Nanobody variants against phosphopantetheine adenylyltransferase

The target is phosphopantetheine adenylyltransferase from Bacillota: MPTAIFCGAFDPVTNGHMDLIERASKLFDQLYVFVAPNSEKHQVFTAERRLAWLEQACIPYKNVSCRIQKGLTVDAAKSVHAKYLIRGMRNSQDFEYELNMAAMNRSIDDSIETICLFTKPEHMFCSSSNVRELLRYHLDISAFVPDCVRMDLKGGYHENIE

The starting nanobody, numbered sequentially rather than by an antibody scheme, is the first baseline: EVQLVESGGGLVQPGGSLRLSCAASGFDFRYYYMSWVRQAPGKGLEWIGRINTAGRTDYNPSLKSLVTISRDNSKNTLYLQMNSLRAEDTATYYCARVAVYADGTPTRASDYDYWGQGTTVTVSS

All structures and binding effects described here are computed, not measured.

Problem: What happens on changing binder threonine 53 to glutamate and tyrosine 101 to aspartate?

Solution: The predicted effect is strongly negative, with no reliable binding pose. Thr53 normally hydrogen-bonds to target Glu55, and Tyr101 rests against target Ile68 and Lys70. Charge repulsion and lost aromatic packing could both contribute.

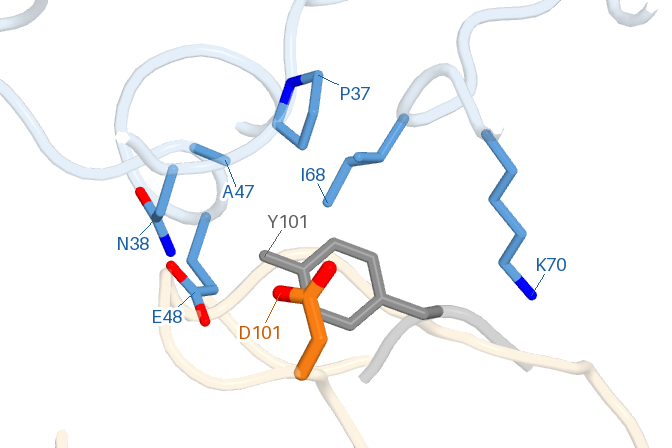
Tyrosine 101 to aspartate, overlaid on the baseline pose near target Ile68 and Lys70, with the old side chain gray, the new orange and target residues blue. These views use one predicted model apiece and draw its polar contacts as dashes; only those that persist from model to model count as bonds in the text.

Problem: What about asparagine 52 to glutamine with aspartate 103 to glutamate?

Solution: This variant underperforms badly in silico, and its placement is uncertain. In the baseline, Asn52 touches target Glu55 and Asp103 forms a salt bridge with target Lys70. Both changes preserve chemistry but add length, suggesting a tight fit at one or both sites.

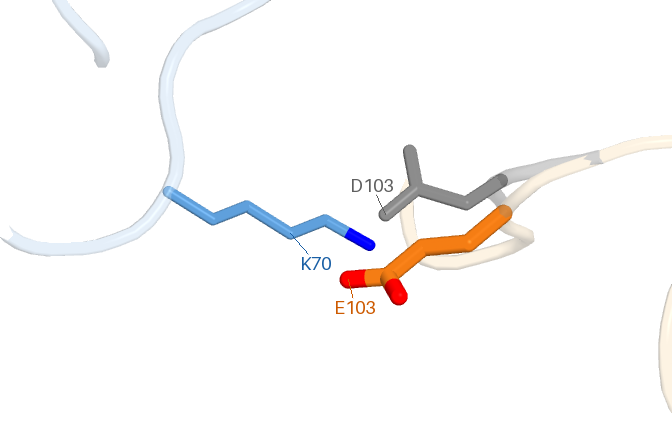
Aspartate 103 to glutamate, overlaid on the baseline pose beside target Lys70.

Problem: How does arginine 30 to valine fare with alanine 102 to glutamate?

Solution: The pair is expected to hurt, and no dependable pose emerges. Valine cannot keep Arg30's salt bridge to target Asp152, a plausible cost. Ala102 only grazes target Lys70, though its replacement may also matter.

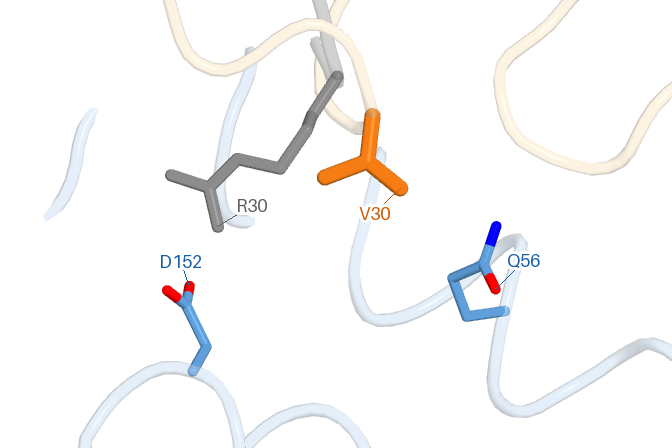
Arginine 30 to valine, near target Gln56 and Asp152.

Problem: What follows from arginine 30 to leucine, tyrosine 31 to proline and alanine 54 to glutamate?

Solution: The combination is predicted to be very damaging, leaving the pose unresolved. It removes Arg30's salt bridge and Tyr31's hydrogen bonds to target Arg49 and Asp152. It also puts an acid where Ala54 nestles against target Glu55, Gln56 and Ile59.

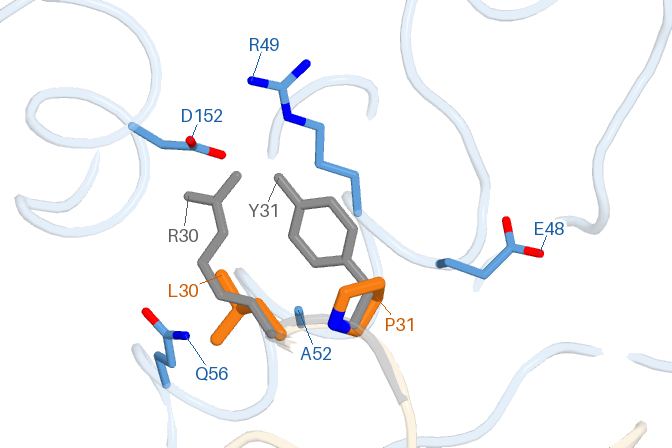
Tyrosine 31 to proline and arginine 30 to leucine, overlaid on the baseline pose near target Arg49 and Asp152.

Problem: What does threonine 53 to tyrosine do alone?

Solution: Its predicted effect is sharply negative, without a trustworthy pose. Thr53, in the CDR2 loop, lies against target Ala52 and hydrogen-bonds to target Glu55 through both backbone and side chain. A bulky ring probably cannot fit so close to that helix.

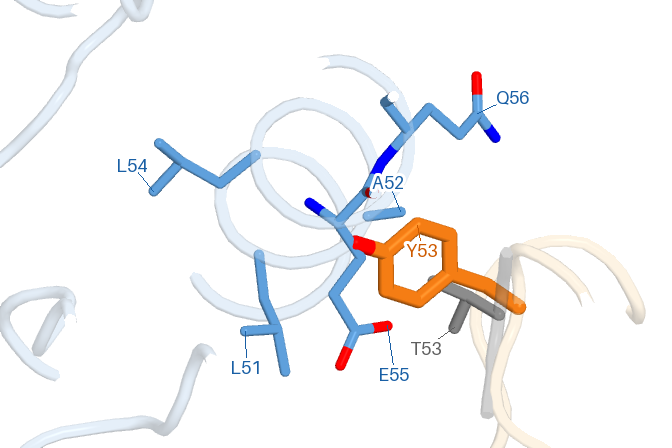
Threonine 53 to tyrosine, overlaid on the baseline pose near target Ala52 and Glu55.

Problem: And asparagine 52 to serine?

Solution: It is expected to hurt greatly, and the binder cannot be placed confidently. Serine may be too short to reproduce Asn52's contact with target Glu55.

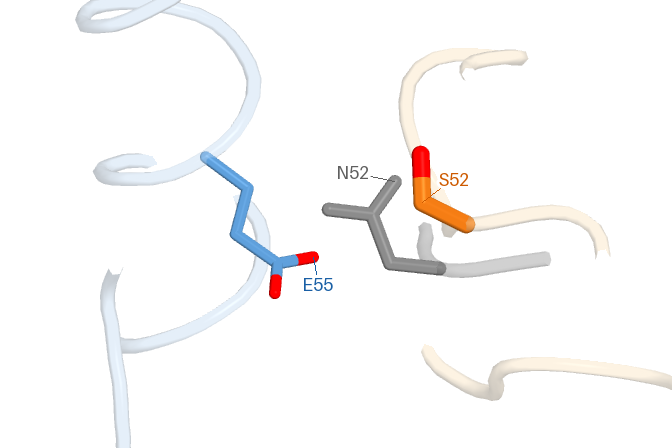
Asparagine 52 to serine, beside target Glu55.

Problem: How does tyrosine 33 to arginine, in CDR1, compare?

Solution: It far outperforms the baseline in silico and replaces it. Tyr33 hydrogen-bonds to target Glu55, whereas arginine only brushes target Leu51, Glu55 and Cys66. Elsewhere, binder Tyr32 gains a hydrogen bond to target Glu48 and Val100 reaches target Ile68, while Asp103 stops packing against target Lys70. The benefit may come from this resettling, since arginine's own contacts do not explain it.

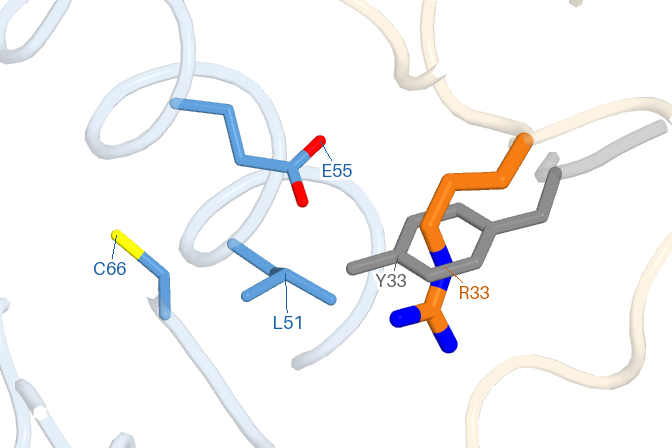
Tyrosine 33 to arginine, near target Leu51, Glu55 and Cys66.

Problem: What comes of alanine 99 to asparagine with valine 100 to tyrosine, in CDR3?

Solution: The pair is predicted to be advantageous and becomes the baseline. Tyr100 keeps valine's contacts with target Glu48 and Ile68, adds target Ala47 and Asn38, and hydrogen-bonds to the latter's backbone. Binder Tyr101 loses its bond to that backbone, and Tyr32 its bond to target Glu48. Position 99 makes no lasting contact either way, so tyrosine's reach is a plausible but unisolated cause.

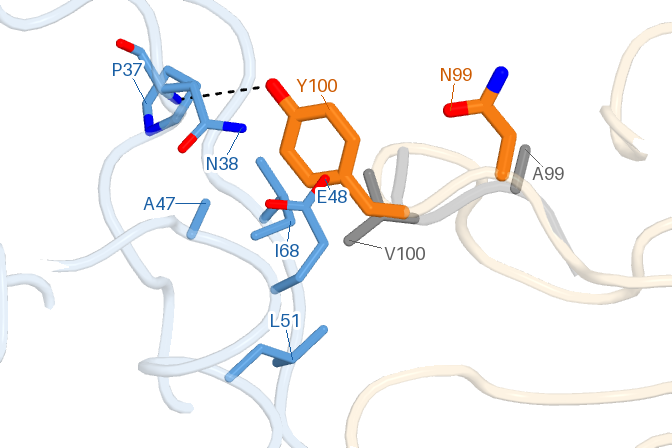
Valine 100 to tyrosine and alanine 99 to asparagine, with target Asn38, Glu48 and Ile68.

Problem: What about tyrosine 100 to valine, aspartate 103 to isoleucine and threonine 105 to proline?

Solution: The predicted effect is positive, and all three enter the baseline. Position 103 trades its salt bridge with target Lys70 for packing against target Phe34, Arg67 and Ser79, plus a backbone hydrogen bond to that arginine. Val100 retains target Glu48 and Ile68 but gives up tyrosine's extra contacts, and binder Thr53 and Tyr101 each lose a backbone hydrogen bond. The new nonpolar packing may outweigh these losses, although Pro105, without steady contact, could also stiffen the loop.

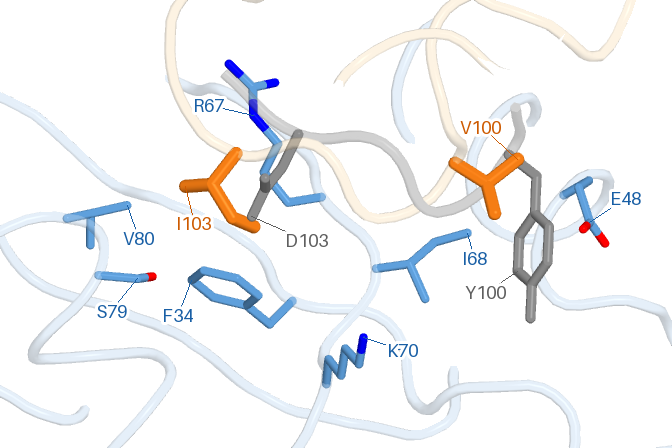
Tyrosine 100 to valine and aspartate 103 to isoleucine, with target Phe34, Arg67, Ile68 and Ser79.

Problem: What does alanine 102 to threonine do?

Solution: It is predicted to be tolerated, with essentially no difference, so the baseline keeps alanine. Either side chain merely skims target Arg67.

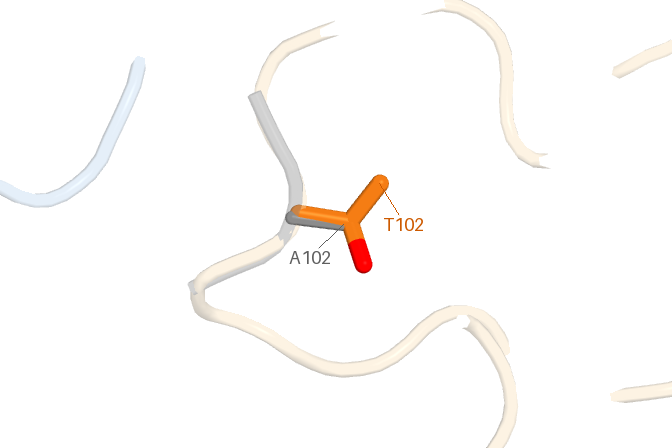
Alanine 102 to threonine, with no target residue close enough to draw.

Problem: How does arginine 30 to valine fare with asparagine 52 to arginine?

Solution: The variant underperforms severely in silico and lacks a reliable pose. Losing the salt bridge to target Asp152 and crowding target Glu55 are both possible causes.

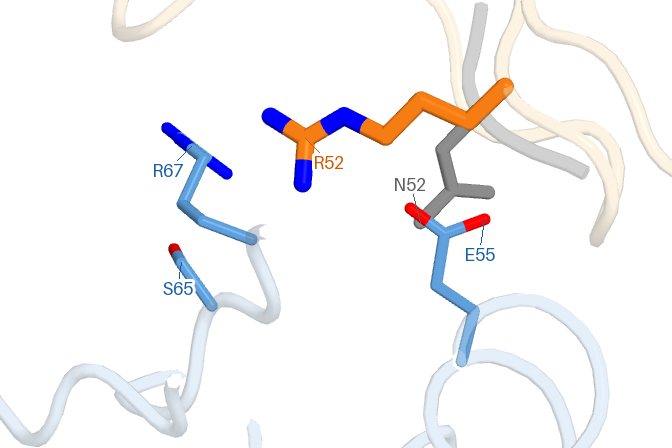
Asparagine 52 to arginine, near target Glu55, Ser65 and Arg67.

Problem: What follows from tyrosine 31 to asparagine with arginine 56 to threonine?

Solution: Together they are expected to hurt badly, and the pose becomes uncertain. Baseline Arg56 hydrogen-bonds to the target backbone at Cys58, Ile59, Tyr61 and Val64, a span threonine is unlikely to cover. Tyr31's ring is lost too.

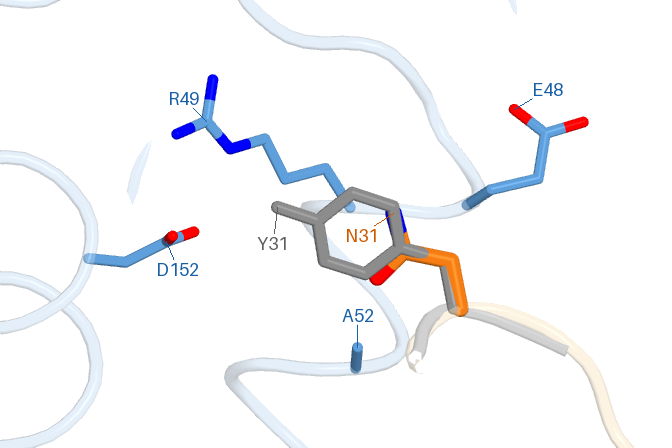
Tyrosine 31 to asparagine, overlaid on the baseline pose near target Arg49 and Asp152.

Problem: And tyrosine 31 to lysine alone?

Solution: This is predicted to be highly damaging, with no convincing placement. Tyr31 lies across target Glu48, Arg49 and Ala52 while hydrogen-bonding to target Arg49 and Asp152. Flexible lysine apparently cannot replace that flat ring and hydroxyl, even with acids nearby.

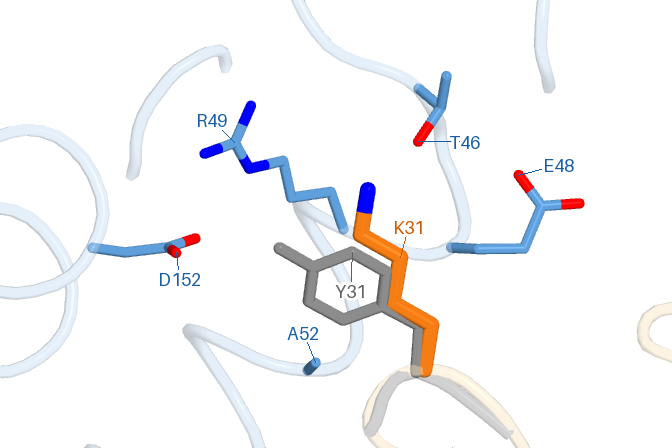
Tyrosine 31 to lysine, overlaid on the baseline pose near target Glu48, Arg49 and Asp152.

Problem: What comes of tyrosine 31 to asparagine with asparagine 52 to histidine?

Solution: The predicted effect is strongly negative, with the pose unresolved. Asparagine probably cannot cover the target helix as Tyr31 does, and histidine may fit poorly against target Glu55.

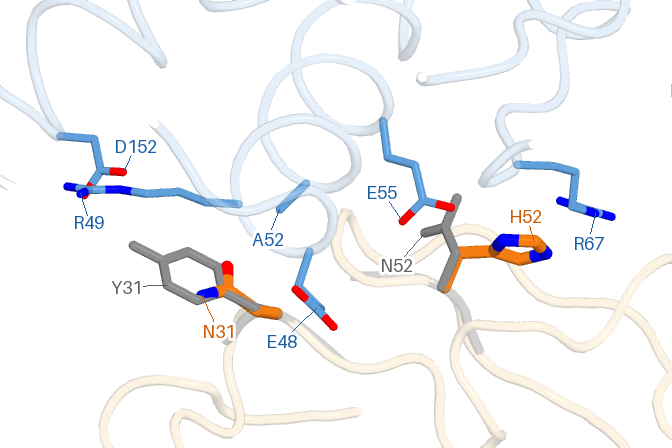
Tyrosine 31 to asparagine and asparagine 52 to histidine, overlaid on the baseline pose near target Arg49 and Glu55.

Problem: How does arginine 33 to lysine fare with valine 100 to threonine?

Solution: It greatly underperforms in silico. Lys33 forms a salt bridge with target Glu55, whereas Arg33 sits near the like charge of target Arg67, and Thr100 keeps valine's partners. Binder Tyr101 gains contacts, but Tyr31 loses target Ala52 and Arg56 its bond to target Cys58. These mixed shifts do not explain so large a drop.

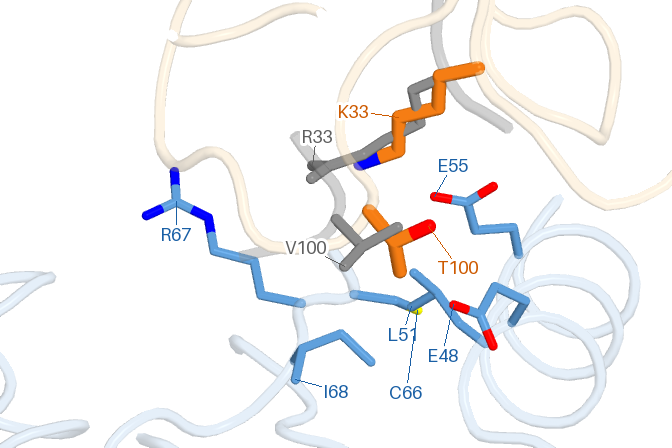
Valine 100 to threonine and arginine 33 to lysine, with target Glu48, Glu55 and Ile68.

Problem: What about arginine 33 to tyrosine with alanine 54 to serine?

Solution: The pair is predicted to be very damaging and yields no dependable pose. It undoes the earlier favorable change at 33, and serine may also suit Ala54's spot against target Ile59 poorly.

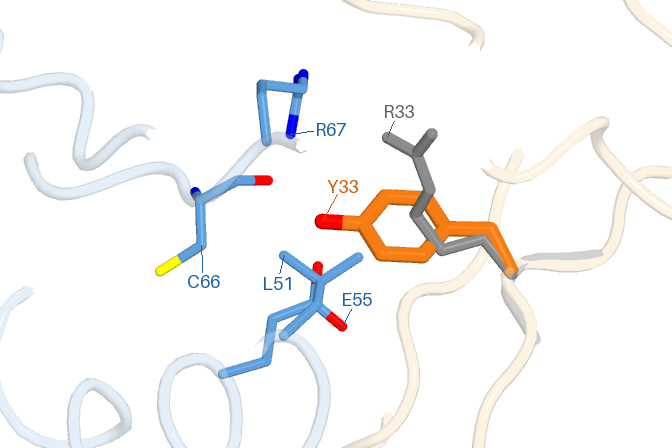
Arginine 33 to tyrosine, overlaid on the baseline pose near target Glu55 and Arg67.

The best design carries Arg33, Asn99, Ile103 and Pro105, and far outperforms the start in silico, with a confidently modelled interface: EVQLVESGGGLVQPGGSLRLSCAASGFDFRYYRMSWVRQAPGKGLEWIGRINTAGRTDYNPSLKSLVTISRDNSKNTLYLQMNSLRAEDTATYYCARVNVYAIGPPTRASDYDYWGQGTTVTVSS

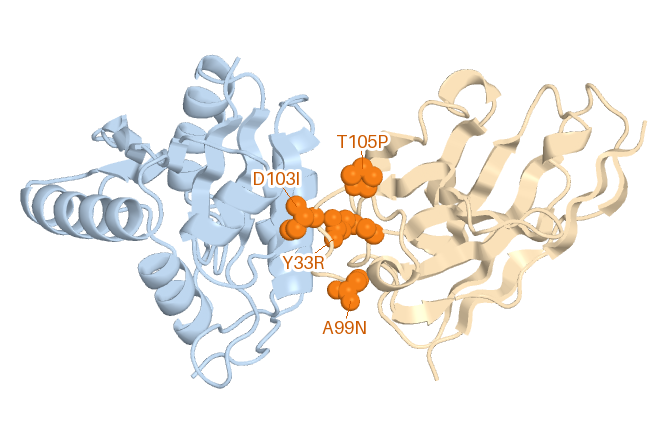
The final complex, with the target pale blue, the binder pale orange and side chains differing from the start as orange spheres.

The predictions favor a binder that holds the target's helical surface with Tyr31, pairs Arg30 with target Asp152, and reaches the target backbone with Arg56. Around target Glu55 they favor compact Asn52, Thr53 and Ala54. Arginine is preferred over tyrosine at binder position 33, although its contacts do not show why. In CDR3, they favor nonpolar packing from Val100 and Tyr101 around target Ile68, and from Ile103 near target Phe34, while position 102 accepts alanine or threonine.

Single changes argue against lysine at binder position 31, serine at 52 and tyrosine at 53. Combined changes warn, less specifically, against adding acids to CDR2 or replacing the arginines at 30, 33 and 56. An extra salt bridge is no guarantee of better predicted binding.